A binder to this site on ribosomal protein L7/L12 from Clostridium faces two kinds of chemistry: a helix rich in leucine, valine and isoleucine, and a helical region where lysines and an arginine surround a small nonpolar patch. The starting design is a 93-residue minibinder that meets these surfaces with two helices. All structures and binding outcomes here are computed predictions, not measurements.

The target sequence is: MRYNMDYLILCVIVLYISILTNKIDSLQKHITRMNSNLIKIAKQVGIPEDPLDDELKSIIDKDGKIKAIKKCREVTGFGLKEAKDYVDNLK

The starting binder, which serves as the first reference, is: SPDEAMKALMVAILSIIIAATLRRLKNFVDDVDEVVKDLKKEEEEDAKKGGKKSKEEQEEDLKLLLEDVLPEYIAIVIQLEIAIEELKAVLNS

Folding the sequences together gives this model.
Amino acid sequence: MRYNMDYLILCVIVLYISILTNKIDSLQKHITRMNSNLIKIAKQVGIPEDPLDDELKSIIDKDGKIKAIKKCREVTGFGLKEAKDYVDNLK
Amino acid sequence: SPDEAMKALMVAILSIIIAATLRRLKNFVDDVDEVVKDLKKEEEEDAKKGGKKSKEEQEEDLKLLLEDVLPEYIAIVIQLEIAIEELKAVLNS
Repeated sequence: MRYNMDYLILCVIVLYISILTNKIDSLQKHITRMNSNLIKIAKQVGIPEDPLDDELKSIIDKDGKIKAIKKCREVTGFGLKEAKDYVDNLK
Repeated sequence: SPDEAMKALMVAILSIIIAATLRRLKNFVDDVDEVVKDLKKEEEEDAKKGGKKSKEEQEEDLKLLLEDVLPEYIAIVIQLEIAIEELKAVLNS
């Protein structure tokens, strides 16, 4: 009887944390997509380079785009699509 | 009864979590599929222009990138499995 109540409380806490994690992940994706769109606009008006951008361009020339995406993910923590979009907007 | 009301609440919470986790999984898979399709199309166009890499090298690079993404997929699946097992436990209680 007490074990059932303790189990229920633990279950609710775990599920609540899971809900919050999913919502945080969704918000991070939205923020990353908005930032990517802002970068596209800034690129059209000639904004100065970022040291990461120079490194990624060098990797593209030497090793190809796929490896630049991998490096971008390592440095930024971006999801796969966000990193792909970032690398695409370098050119 | 209070016990049945508590059970119904737990089922509702778990159902919402499962639905949200399935949406997260679908979005993740859709993102991966889109990126893979785009990269394969770009590599085909580069090959027509005398691209530097062989098809085997391109496939190996893509494989390594997808392996780098695999832990994110596994984390979502584990979260889904946990929620489903919790729901099954509640339904059998």

Each round mutates the reference, the best binder so far, and is compared with it. The first combines Gln58 to Arg with Asp68 to Asn in the second helix. Gln58 grazes target Ile66, while Asp68 forms salt bridges with target Lys70 and Arg73. Predicted binding is greatly reduced, and neither mutation is kept. The variant cannot be placed reliably. Removing an acid and adding a base near a positive surface may both contribute.

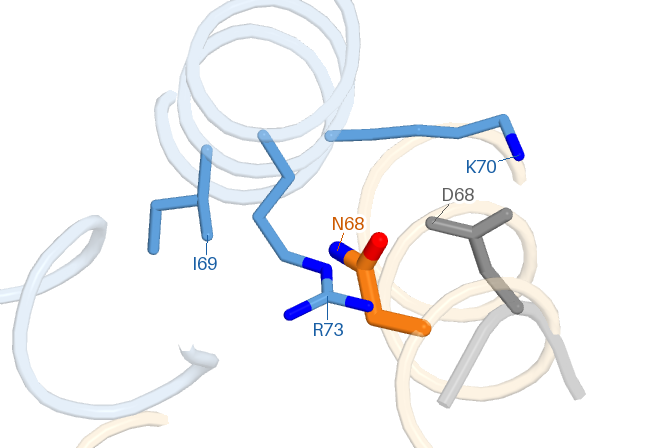
Asp68 to Asn is laid onto the earlier pose, with the old side chain gray, the new one orange, and target Ile69, Lys70 and Arg73 blue. Only one of the repeated predictions is pictured each time, with dashes for its possible hydrogen bonds; the text follows the consensus of the predictions, so the two can differ.

Round two changes Ile17 to Ala and Leu64 to Asp. Ile17, in the first helix, rests against target Leu15, whereas Leu64, in the second, has no consistent partner. The variant ranks higher and becomes the reference. Ala17 meets target Val14 as well as Leu15, and Asp64 brushes target Lys70. Binder Lys7 and Met10 gain contact with target Tyr3, and binder Ile13 with target Val12, although binder Asp68 loses its bridge to target Lys70. The smaller alanine may let the helices settle together, but the two mutations' effects are not separated.

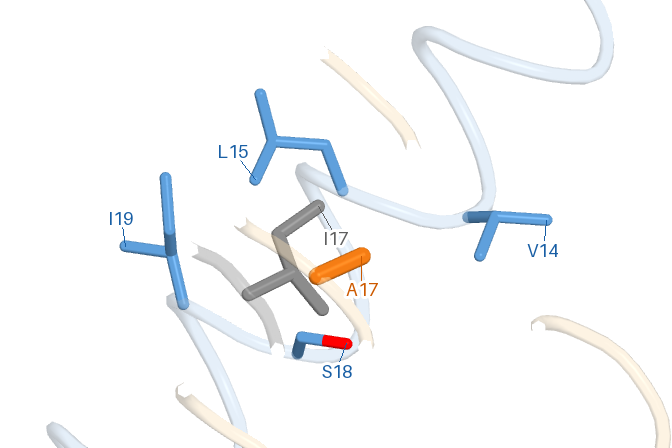
Ile17 to Ala is shown with target Val14, Leu15, Ser18 and Ile19.

In round three, Ile13 to Asn accompanies Leu62 to Val. Ile13 lies against target Cys11, Val12 and Leu15, and Leu62 only skims target Ile66. Computed binding goes down, and the reference stands. No dependable complex emerges, plausibly because a polar amide is poorly suited to the nonpolar surroundings of position 13.

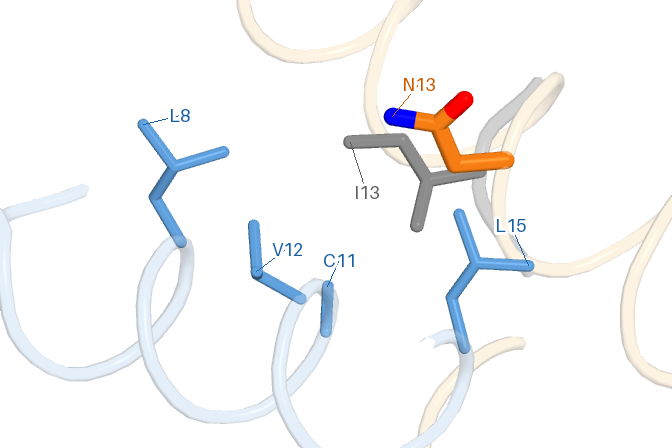
Ile13 to Asn is laid onto the earlier pose beside target Leu8, Cys11, Val12 and Leu15.

Round four pairs Asp61 to Ile with Leu62 to Tyr. Binder Asp61 contacts target Ile66 and forms a salt bridge with target Lys67, while Leu62 scarcely reaches that isoleucine. This variant is expected to be a much weaker binder and is dropped. Its placement is uncertain, and either the lost charge or the bulky ring could be responsible.

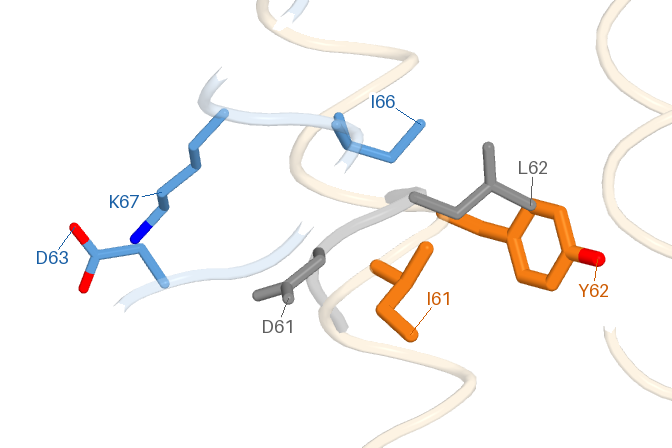
Asp61 to Ile and Leu62 to Tyr appear with target Asp63, Ile66 and Lys67.

Round five alters the first helix with Met10 to Ala and Val35 to Asp. Met10 covers target Tyr3, Tyr7, Leu8 and Cys11, and Val35 sits among target Leu80, Lys81 and Lys84. The design ranks far lower and is set aside. No trustworthy arrangement is found. Alanine gives up nonpolar surface, and aspartate is probably costly to bury against leucine and the hydrocarbon stems of lysines.

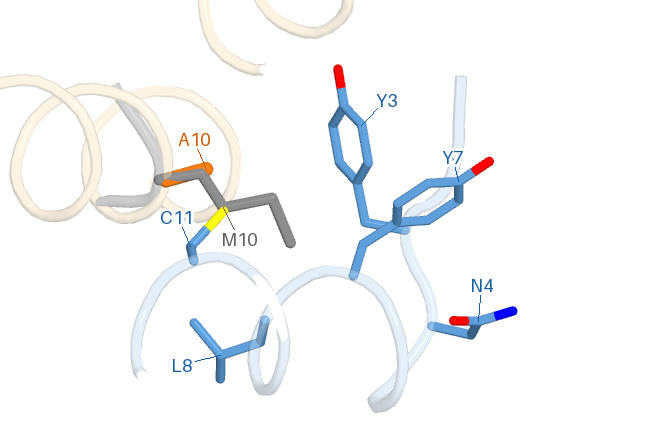
Met10 to Ala is laid onto the earlier pose near target Tyr3, Tyr7, Leu8 and Cys11.

Round six tests Ala20 to Asn, at a first-helix position in light contact with target Ser18 and Asn22. Predicted binding is improved, and the mutation is carried forward. Asn20 hydrogen bonds to target Ser18 and makes a backbone hydrogen bond to target Asn22, while binder Thr21 and Gln79 give up their bonds to that serine. The amide seems to suit this polar stretch of the target helix.

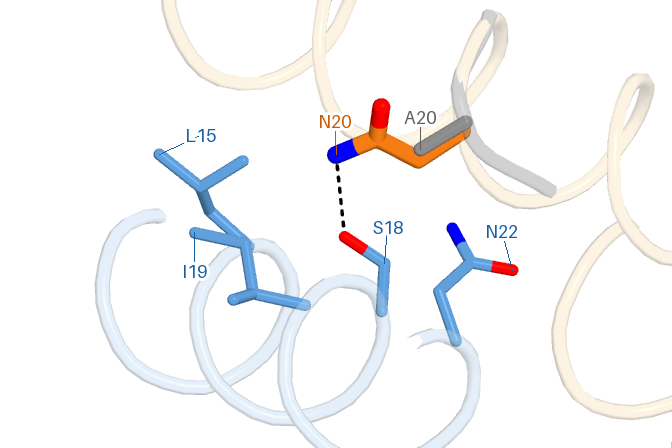
Ala20 to Asn is shown with target Leu15, Ser18, Ile19 and Asn22.

In round seven, Glu72 to Asp shortens a second-helix acid that pairs with target Arg73. Computed binding goes up, giving a new reference. The salt bridge persists, and binder Asp68 now leans on target Lys70. A shorter side chain may hold the same charge pair at a lower cost in flexibility.

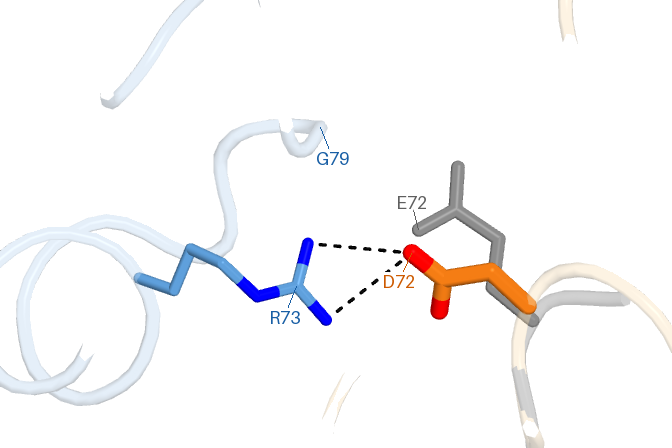
Glu72 to Asp appears beside target Arg73 and Gly79.

Round eight introduces Glu86 to Leu and Ser93 to Gln. Glu86, late in the second helix, has no lasting target contact, and the terminal Ser93 touches and hydrogen bonds to target Tyr3. The variant is expected to be a stronger binder, and both mutations are kept. Leu86 lies against target Tyr7, Leu10 and Cys11, and Gln93 against the same tyrosine. Added nonpolar burial is a likely explanation, though neither mutation is tested alone.

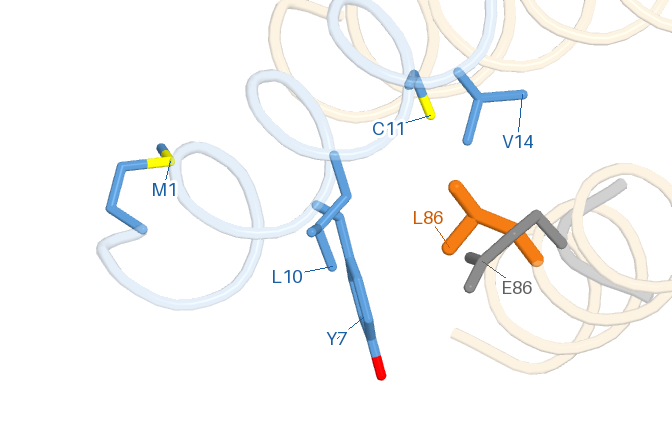
Glu86 to Leu is shown with target Tyr7, Leu10, Cys11 and Val14.

Round nine combines Arg23 to Trp with Val35 to Arg. Arg23 just reaches target Asn22, while Val35 contacts target Leu80, Lys81 and Lys84. Computed binding goes down sharply, and both are discarded. The binder's position is unresolved. Arginine would bring bulk and positive charge among lysines, and together with round five this suggests that position 35 tolerates neither charge, although each variant carries a second mutation.

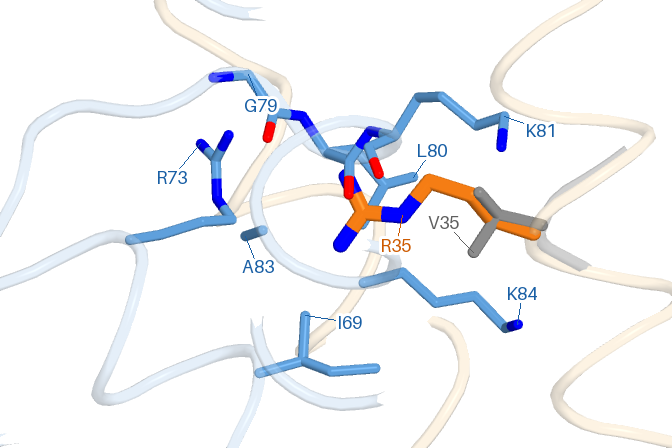
Val35 to Arg is laid onto the earlier pose among target Ile69, Leu80, Lys81 and Lys84.

In round ten, Asp64 to Glu lengthens an acid that brushes target Lys70. Predicted binding is essentially unchanged, so aspartate stays. Glu64 forms a salt bridge with target Lys67, but such a pair may gain little over leaving both charges in water.

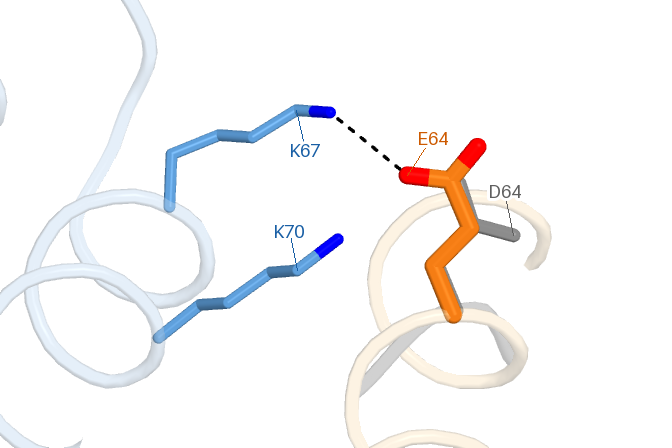
Asp64 to Glu appears with target Lys67 and Lys70.

Round eleven changes Ala17 to Leu, where the methyl group meets target Val14 and Leu15. The variant ranks much lower, and alanine is retained. Leucine keeps both partners, and binder Met10 gains target Asn4. However, binder Leu14 and Ile16 lose contact with target Val14 and Leu15, respectively, and binder Asn20 loses its hydrogen bond to target Ser18. The larger side chain probably wedges the helices apart, consistent with round two.

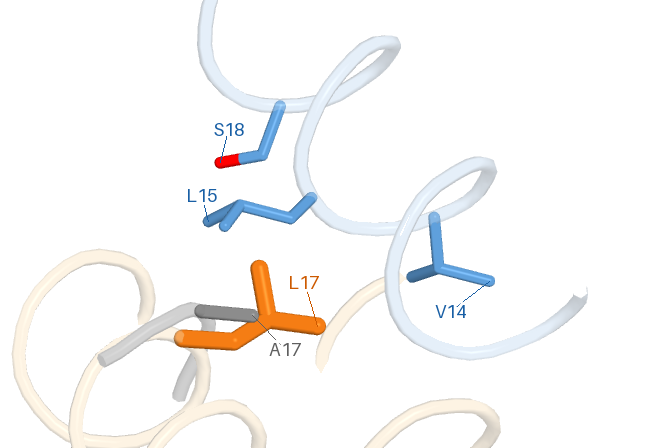
Ala17 to Leu is shown against target Val14, Leu15 and Ser18.

Round twelve tests Met10 to Gln, replacing a side chain that now rests on target Tyr7, Leu8 and Cys11. The ranking is about the same, and methionine remains. Gln10 keeps these contacts and hydrogen bonds to the backbone of target Asn4, while binder Gln79 and Ala89 pick up target Thr21 and Tyr7, respectively. Glutamine's similar length apparently lets it cover the same surface.

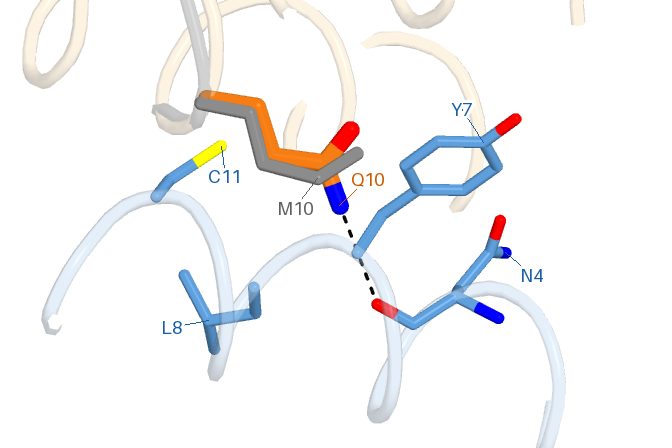
Met10 to Gln appears with target Asn4, Tyr7, Leu8 and Cys11.

In round thirteen, Asp38 to Thr replaces a first-helix acid paired with target Lys84. Computed binding holds roughly level, and the reference stays. Thr38 rests against the lysine instead. The bridge may be dispensable because binder Glu42 also pairs with that residue.

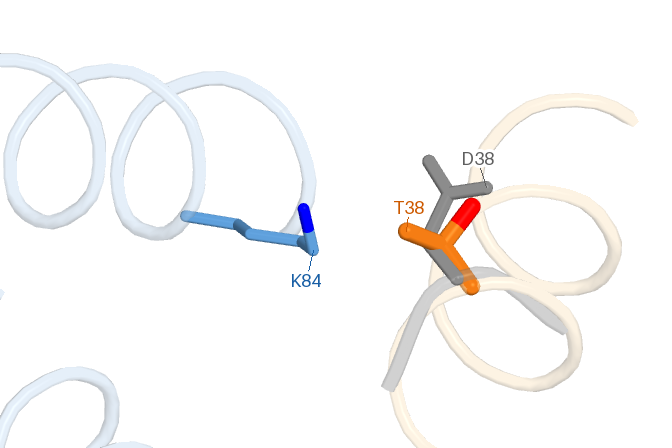
Asp38 to Thr is shown beside target Lys84.

Round fourteen joins Leu14 to Phe with Glu43 to Asn, both in the first helix. Leu14 contacts target Cys11 and Val14, and Glu43 grazes target Ile66. Predicted binding is reduced, and neither is adopted. Phe14 adds target Leu10 and Asn43 stays peripheral, but binder Ala17 loses target Val14 and Leu15, and binder Asn20 its bond to target Ser18. The ring may prop the helices apart.

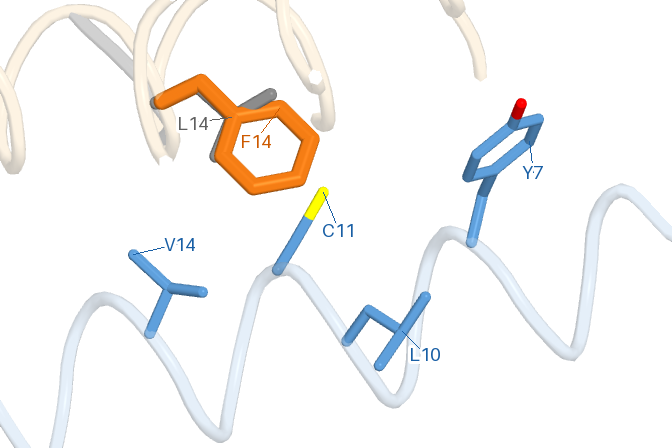
Leu14 to Phe appears with target Tyr7, Leu10, Cys11 and Val14.

Round fifteen changes Asp68 to Trp and Asp72 to Gln. Both acids pair with target Arg73, and Asp68 also makes a backbone hydrogen bond to it and touches target Lys70. The result is expected to be a far weaker binder and is not kept. Trp68 preserves the backbone bond and lysine contact and reaches target Glu74, while Gln72 only skims target Arg73 and Gly79. Both salt bridges disappear, and added bulk seemingly cannot replace them.

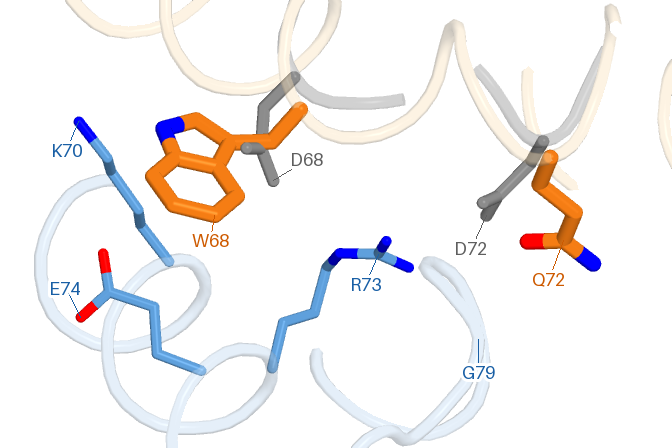
Asp68 to Trp and Asp72 to Gln are shown with target Lys70, Arg73, Glu74 and Gly79.

Round sixteen combines Gln79 to Met with Ile82 to Gln in the second helix. Gln79 hydrogen bonds to target Thr21, and Ile82 lightly touches target Val14. The variant ranks lower, leaving the reference in place. Met79 lies against target Ile17 and Ser18, Gln82 finds no stable partner, and binder Asn20 loses its backbone bond to target Asn22. The lost contacts may outweigh the new packing.

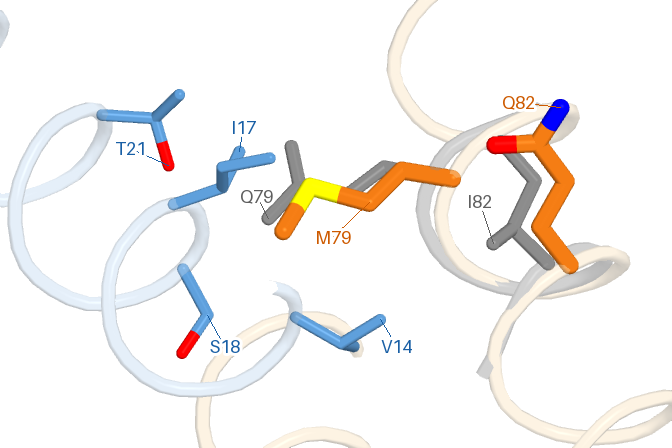
Gln79 to Met and Ile82 to Gln appear with target Val14, Ile17, Ser18 and Thr21.

The best design overall is the reference from round eight, which ranks far higher than the start and has a confidently predicted interface. It carries Ile17 to Ala, Ala20 to Asn, Leu64 to Asp, Glu72 to Asp, Glu86 to Leu and Ser93 to Gln.

Its sequence is: SPDEAMKALMVAILSIAIANTLRRLKNFVDDVDEVVKDLKKEEEEDAKKGGKKSKEEQEEDLKDLLEDVLPDYIAIVIQLEIAIELLKAVLNQ

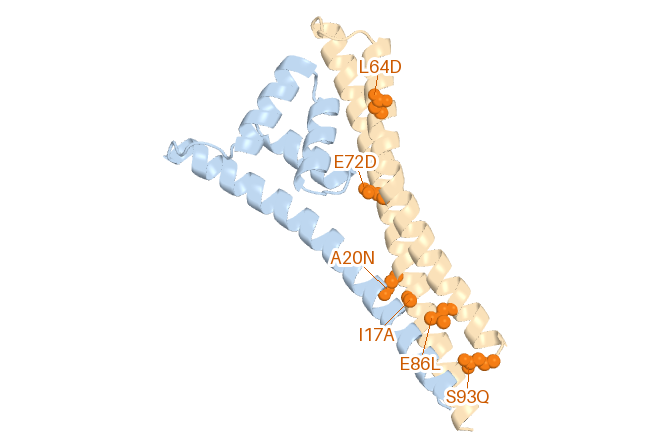
The whole complex is shown with the target pale blue, the binder pale orange, and side chains that differ from the start as orange spheres.

Along the target's nonpolar helix, the predictions favor a close fit, with a small residue at binder position 17, aliphatic side chains at 13, 14 and 86, and hydrogen-bonding amides at 20 and 79 where the surface turns polar. Position 10 accepts methionine or glutamine. Against the basic region, they favor a compact nonpolar residue at binder position 35 and acids at 61, 68 and 72, facing target Lys67 and Arg73, with aspartate preferred at 72. The preferences at 17, 20 and 72 rest on single mutations, while the others are inferred from pairs. Adding a salt bridge at 64 or removing one at 38 matters little. What the predictions disfavor is bulk at 17 and probably 14, polarity at 13, charge at 35, and loss of the acids around target Arg73.